The target is a MarR family winged helix-turn-helix transcriptional regulator from Streptomyces.

Target sequence: MTSRTTALDRLLTLAGRLTEVMERGMAERGLNRAQATLLMVLHHGGPTVQRGLSQALGVTPRHVTGLVDTLEAEGWVERRPHPTDRRASMVTLTTKGEAAVTTMNEERRNWAEQLFAKVPESELHTFIAILDTLDSCVAPKGEQPHCAS

Starting minibinder: MRLRVSAEEIKRLLEERGLKVREVKIDEFGGEAFVAIQVEDNGYPRNVVVIATTDDAEEIVEQVLEAYRERLQ

Predicted structure:
Amino acid sequence: MTSRTTALDRLLTLAGRLTEVMERGMAERGLNRAQATLLMVLHHGGPTVQRGLSQALGVTPRHVTGLVDTLEAEGWVERRPHPTDRRASMVTLTTKGEAAVTTMNEERRNWAEQLFAKVPESELHTFIAILDTLDSCVAPKGEQPHCAS
Amino acid sequence: MRLRVSAEEIKRLLEERGLKVREVKIDEFGGEAFVAIQVEDNGYPRNVVVIATTDDAEEIVEQVLEAYRERLQ
């Protein structure tokens, strides 16, 4: 077992654990990952027609309809009349939906503070630089990995 | 997905394409990279958001332009 192999194994293990914590936090609010992503699209983009959500999320219109129906039924979003096309509706965050996004962002910030609380700033800076280096070795989808970059 | 492209570079490229860009924000959440742009269109702000599928600045700009054109419809 090399130190490089040890580092890789620990990174994979930690990444898996962090992902589980994040997904559990979303599930405690009654949201899965697709639902939370849709709320984030609305948070950043404002009111959006369903075609715009389908495009942003990279999923079919039927899939978006299902997500929006569920989110509306649970009070996270609402449909409002489109200003110029009466056959279309704008999907908009409700007050509950806005609060959920705000809470998720606050919890992410607080968790980051706790996770790195005992890591000095210089070491955190170095850690980020290492992550950036490793990321350059992991190819975008459909490309071969290369570490010379 | 982590983006190596800055918000300032995306803003510059969009402005080269003729958009009047008020703001570009990049937020990474849940493993996704959200690129949110506020564009001024005839004095009115319009928000455009994409989830980046690449870390190439020109391709991200094309995602934004496509989303912007469809939002105007």

Every structure and outcome here comes from computational prediction, and none has been measured in an experiment.

We begin with G30M, and predicted affinity is higher. In this binder loop, glycine offers only a backbone hydrogen bond to target R33. Methionine keeps that bond and lays its side chain against target M22, M26 and R33, probably covering greasy surface that glycine leaves bare. G30M joins the parent sequence, the best design so far, against which each new trial is compared.

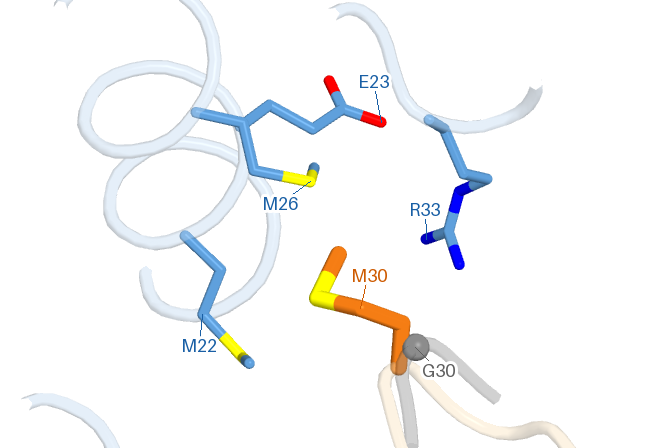
G30M beside target M22, E23, M26 and R33, with the old residue in gray, the new one in orange and the target's residues in blue. The close-ups each come from a single predicted structure, whose polar contacts are dashed; only those that persist from model to model count as bonds in the text.

With D27G, the modelled interface deteriorates. The aspartate, on the binder's first strand, rests against target H44, hydrogen bonds to it and forms a salt bridge with target R108. Glycine merely grazes H44. The lost polar pairing is the likely cost, though glycine may also loosen the strand. We keep D27.

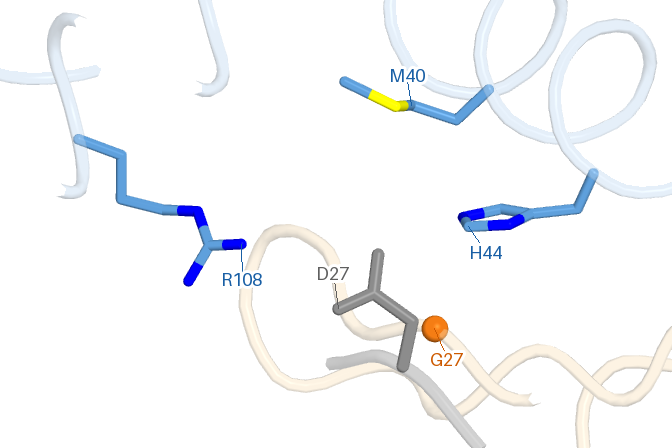
D27G with target M40, H44 and R108.

Next comes A67Y, for which predicted affinity is lower. Alanine, in the binder's second helix, hardly reaches target Q55. Tyrosine packs against target G52 and Q55, and binder E70 gains a hydrogen bond to Q55. These added contacts do not explain the decline; the ring may simply be too bulky here. It is not retained.

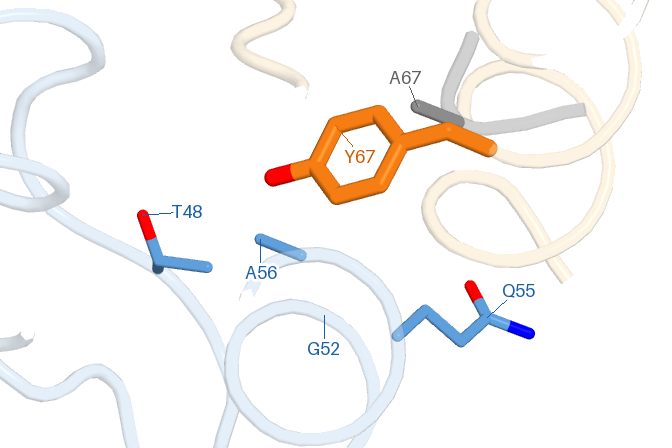
A67Y with target T48, G52, Q55 and A56.

At the same position, A67V improves the modelled interface. Valine, like alanine, only brushes target Q55. Elsewhere some packing is lost, but binder L72 now settles against target V49 and G52 and makes a backbone-to-backbone hydrogen bond with that valine. The benefit therefore looks indirect, perhaps through better seating of the binder's tail. A67V enters the parent sequence.

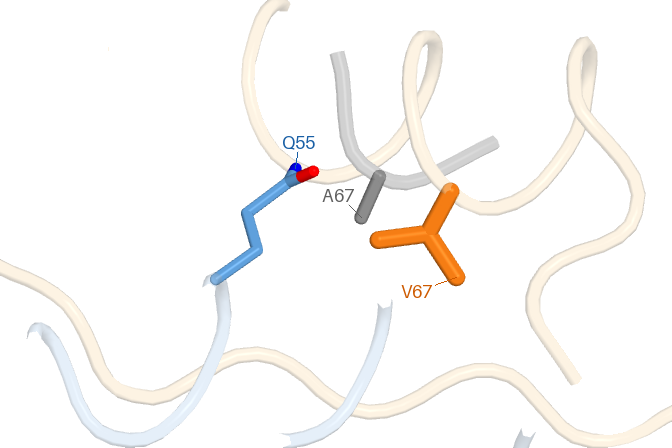
A67V next to target Q55.

For I51K, predicted affinity is much lower. The isoleucine on the binder's third strand packs against target V41, whereas lysine contacts target A56 in a shifted pose. Binder D27 loses its salt bridge, and binder F34 leaves target M40 and H44. A charged side chain seems poorly suited to this hydrophobic spot, and I51 stays.

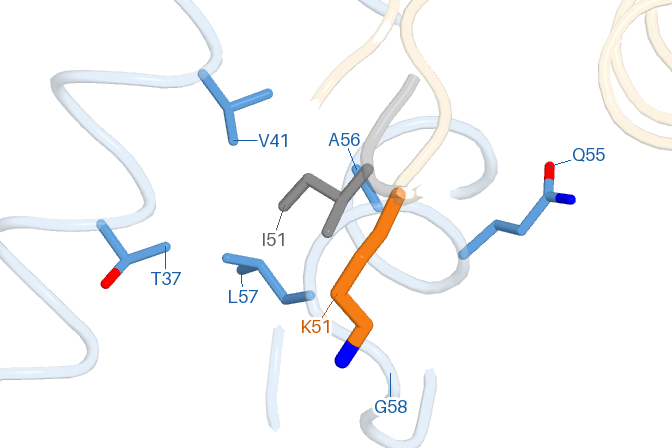
I51K with target T37, V41, Q55, A56, L57 and G58.

F29L makes the modelled interface deteriorate sharply. Phenylalanine, on the first strand, lies against target A36 and M40; leucine touches target R108 instead. The binder moves, breaking the hydrogen bonds from its D27 to target H44 and from its E28 backbone to R108. Hydrophobicity alone is apparently not enough, and a broad, flat ring may be what holds this strand in place. We keep F29.

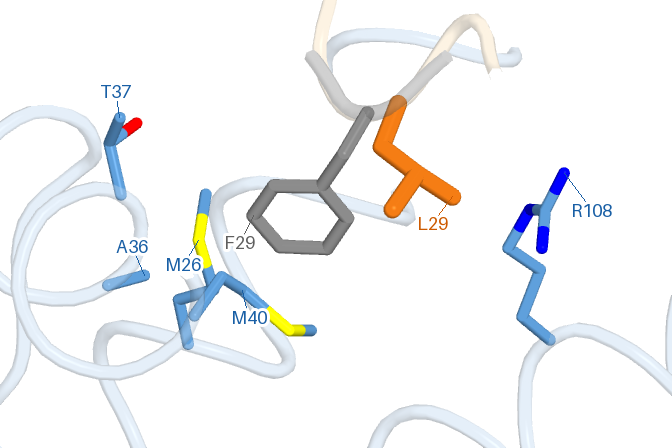
F29L with target M26, A36, T37, M40 and R108.

Now a pair, R2K+L72V, and predicted affinity is far lower. Near the binder's N terminus, lysine still touches target D132 but lacks arginine's salt bridge to it and the contact with target D135. In the tail, valine gives up leucine's packing and backbone bond at target V49, engaging target H82 instead. Either change could be responsible, and neither is carried forward.

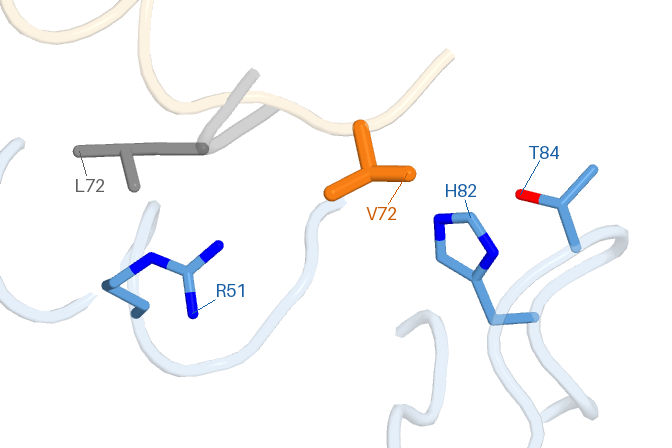
L72V with target R51, H82 and T84, the old binder overlaid on the new pose.

With F29K+G31E, the modelled interface deteriorates severely. In the parent sequence, F29 packs on target A36 and M40, while the loop residue G31 just skims target R33. The variant cannot be placed on the target with confidence, so we have no new contacts to read. Trading the ring for a charge is a plausible cause, but so is losing a flexible glycine. Both substitutions are dropped.

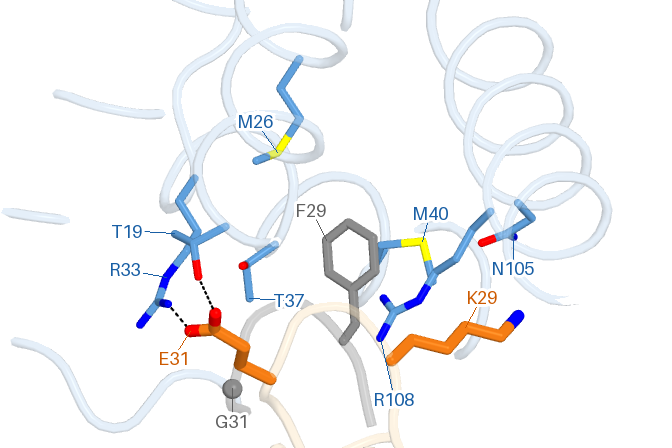
F29K+G31E with target T19, M26, R33, T37, M40, N105 and R108.

Turning to the binder's second strand, F34L gives much lower predicted affinity. Phenylalanine spans target M40, V41 and H44, and leucine reaches only M40. Farther off, binder E66 and L72 lose their hydrogen bonds to the target. The ring probably fills this surface in a way that a smaller, branched side chain cannot, so F34 remains.

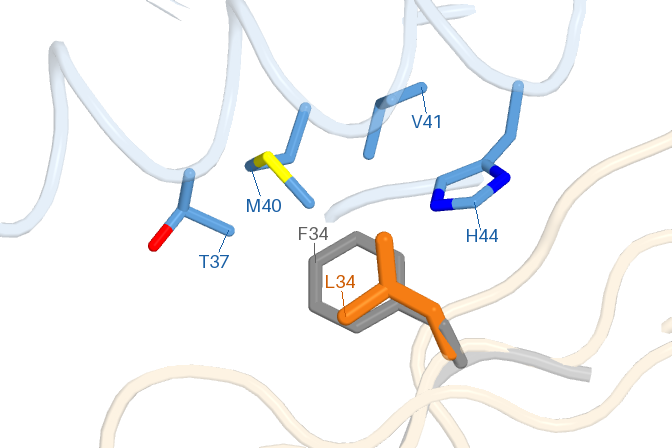
F34L with target T37, M40, V41 and H44.

F29Y leaves the modelled interface about the same. Tyrosine keeps phenylalanine's contact with target M40 and exchanges target A36 for R108. Set beside the leucine result, this suggests that the aromatic ring is what matters, with the hydroxyl tolerated but adding little. The parent sequence is unchanged.

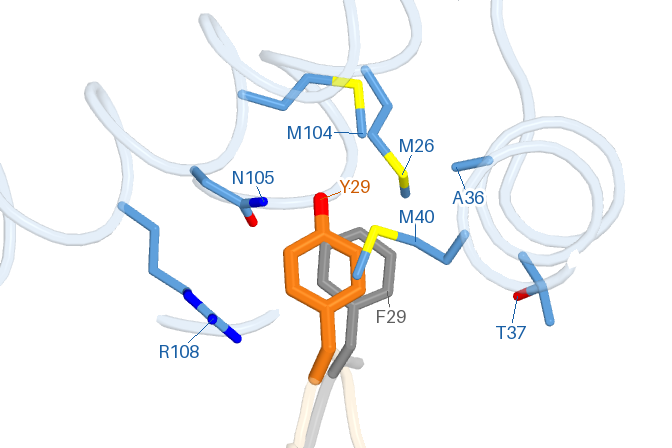
F29Y with target M26, A36, T37, M40, M104, N105 and R108.

For R2N+M30L, predicted affinity is essentially unchanged. Asparagine loses arginine's salt bridge to target D132 and scarcely meets target D135. Leucine lets go of target M22 and E23, but preserves methionine's packing on M26 and R33 and the backbone bond to R33. Unless the effects cancel, that salt bridge is dispensable and leucine is an adequate substitute, which also points suspicion at L72V in the earlier pair. We adopt neither substitution.

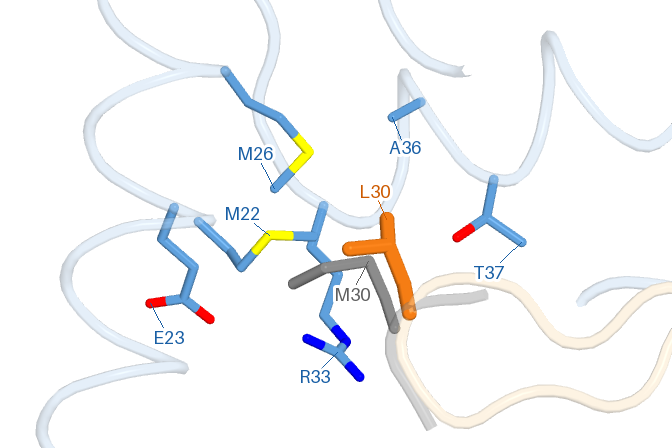
M30L with target M22, E23, M26, R33, A36 and T37.

After R4I, the modelled interface holds steady. This loop arginine hydrogen bonds to the backbone of target D135 and touches target S136, while isoleucine makes no lasting contact. Those interactions evidently contribute little, perhaps because they are exposed to water. With nothing gained, R4 stays.

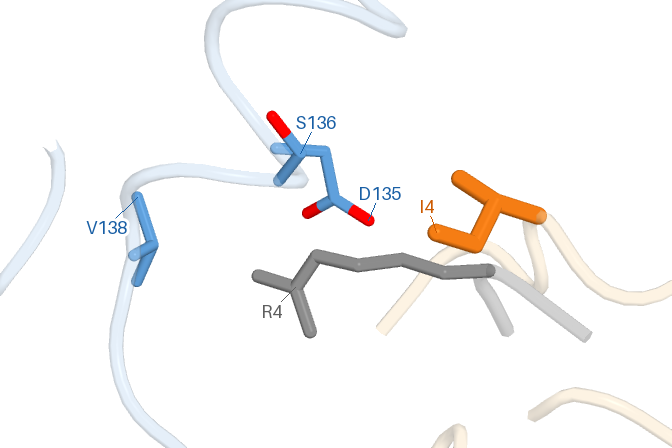
R4I with target D135, S136 and V138.

Predicted affinity is far lower with E70F. The glutamate in the binder's second helix forms a salt bridge with target R51, which phenylalanine hardly touches. The hydrogen bonds from binder E66 to target Q55 and from binder L72 to target V49 also disappear. The charge pair may anchor this whole end of the binder, and we keep it.

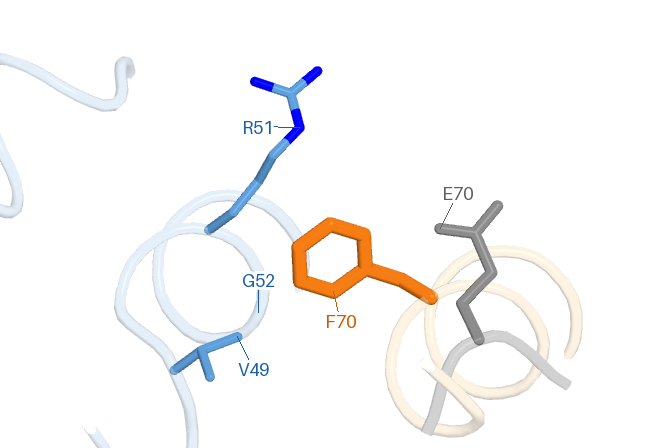
E70F with target V49, R51 and G52.

With I51V+E66D, the modelled interface deteriorates. Valine leaves isoleucine's partner, target V41, for packing on target L57 and a backbone bond with target A56. In the second helix, the shorter aspartate still touches target Q55 but loses glutamate's hydrogen bond. This trial alone cannot separate the two effects, and the pair is set aside.

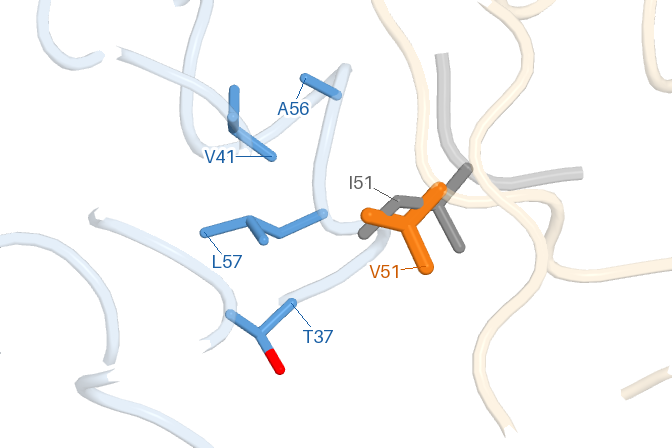
I51V with target T37, V41, A56 and L57.

E66D by itself leaves predicted affinity about level. The hydrogen bond to target Q55 is again lost, and aspartate makes only a glancing contact, so that bond seems optional. By inference, I51V was the main liability in the pair, consistent with isoleucine having the reach needed for target V41. The parent sequence retains E66.

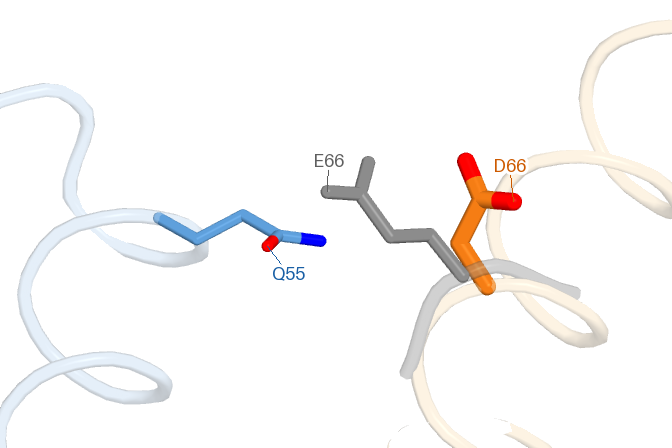
E66D next to target Q55.

Under R2Y+N47R, the modelled interface improves. Tyrosine gives up the salt bridge with target D132, but packs on D132 and D135 and extends to the hydrophobic target L131. On the third strand, arginine keeps asparagine's contact with target G45 and reaches the backbone of target H43 to form a hydrogen bond. Either gain could account for the result, and both substitutions enter the parent sequence.

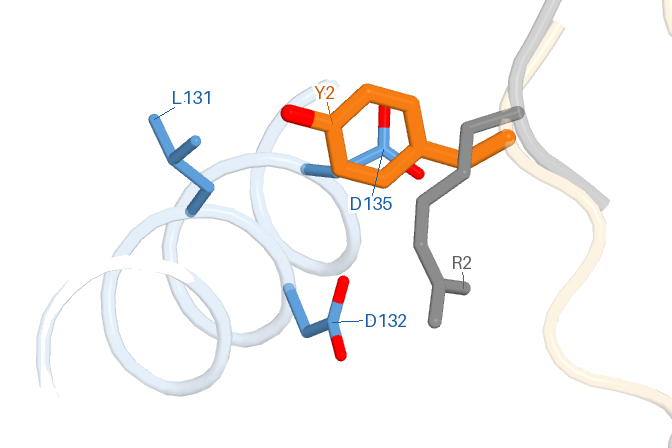
R2Y with target L131, D132 and D135.

F34M+Q73A brings lower predicted affinity. Methionine maintains the ring's contacts with target M40 and H44 but misses V41. At the binder's C terminus, alanine loses glutamine's packing on target G45 and T48 and its hydrogen bond to T48. The pose shifts, pulling binder D27 off H44. The result fits a preference for phenylalanine at position 34, though Q73A may share the blame. Neither is kept.

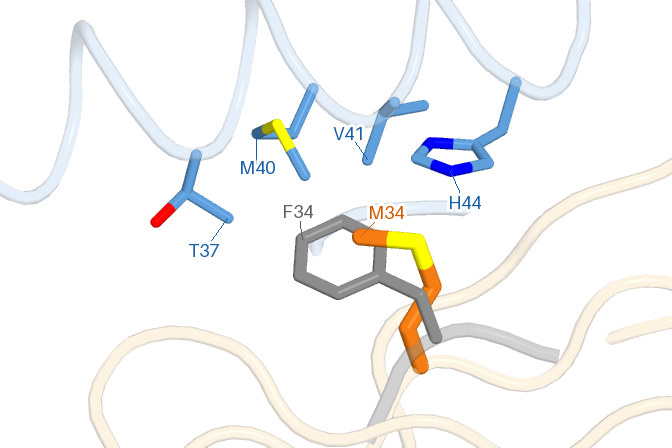
F34M with target T37, M40, V41 and H44.

With E70A+R71N, the modelled interface deteriorates markedly. Alanine cannot make the salt bridge to target R51. In the adjoining loop, where arginine had no stable partner, asparagine touches target T48 and forms hydrogen bonds involving target V49 and H82, while binder L72 loses its hold on V49. The substitutions are not separated, but as with E70F, the salt bridge and the tail's backbone bond vanish together. We discard the pair.

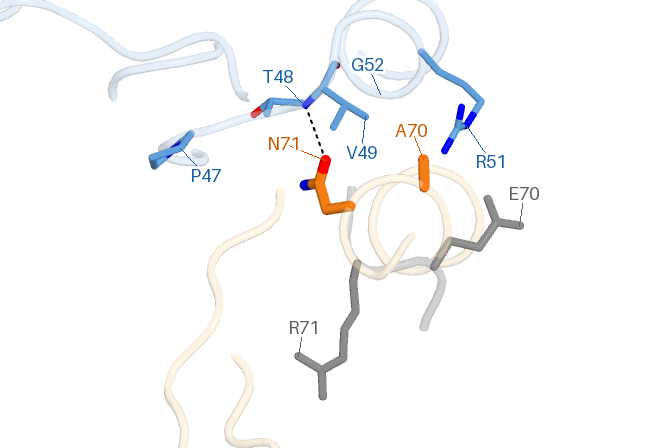
E70A+R71N with target P47, T48, V49, R51 and G52.

The best design overall carries R2Y+G30M+N47R+A67V. Its predicted affinity is far higher than that of the starting minibinder, and its interface is modelled with confidence.

Final sequence: MYLRVSAEEIKRLLEERGLKVREVKIDEFMGEAFVAIQVEDNGYPRRVVVIATTDDAEEIVEQVLEVYRERLQ

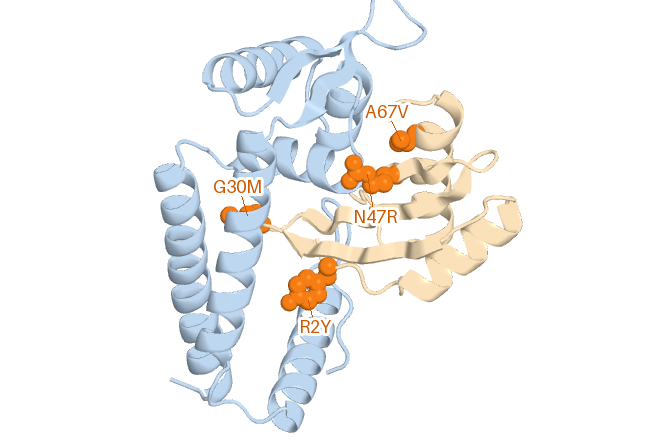
The final complex, with the target in pale blue, the binder in pale orange and the side chains that differ from the start as orange spheres.

So what does this target want? The predictions favor a hydrophobic center on the binder's strands: an aromatic ring at 29 against target M40, phenylalanine at 34 across target M40, V41 and H44, and isoleucine at 51 against target V41. Beside it, they favor methionine, or possibly leucine, at 30 against target M26 and R33.

Around that center, they favor acidic anchors, binder D27 for target H44 and R108, and binder E70 for target R51. Valine at 67 and probably leucine at 72 help seat the tail against target V49 and G52. Tyrosine at 2 and arginine at 47 are favored as a pair, while binder positions 4 and 66 tolerate the changes tried.

The predictions argue against replacing the central rings with aliphatic side chains, putting a charge at 51, removing either acidic anchor, or placing a bulky ring at 67.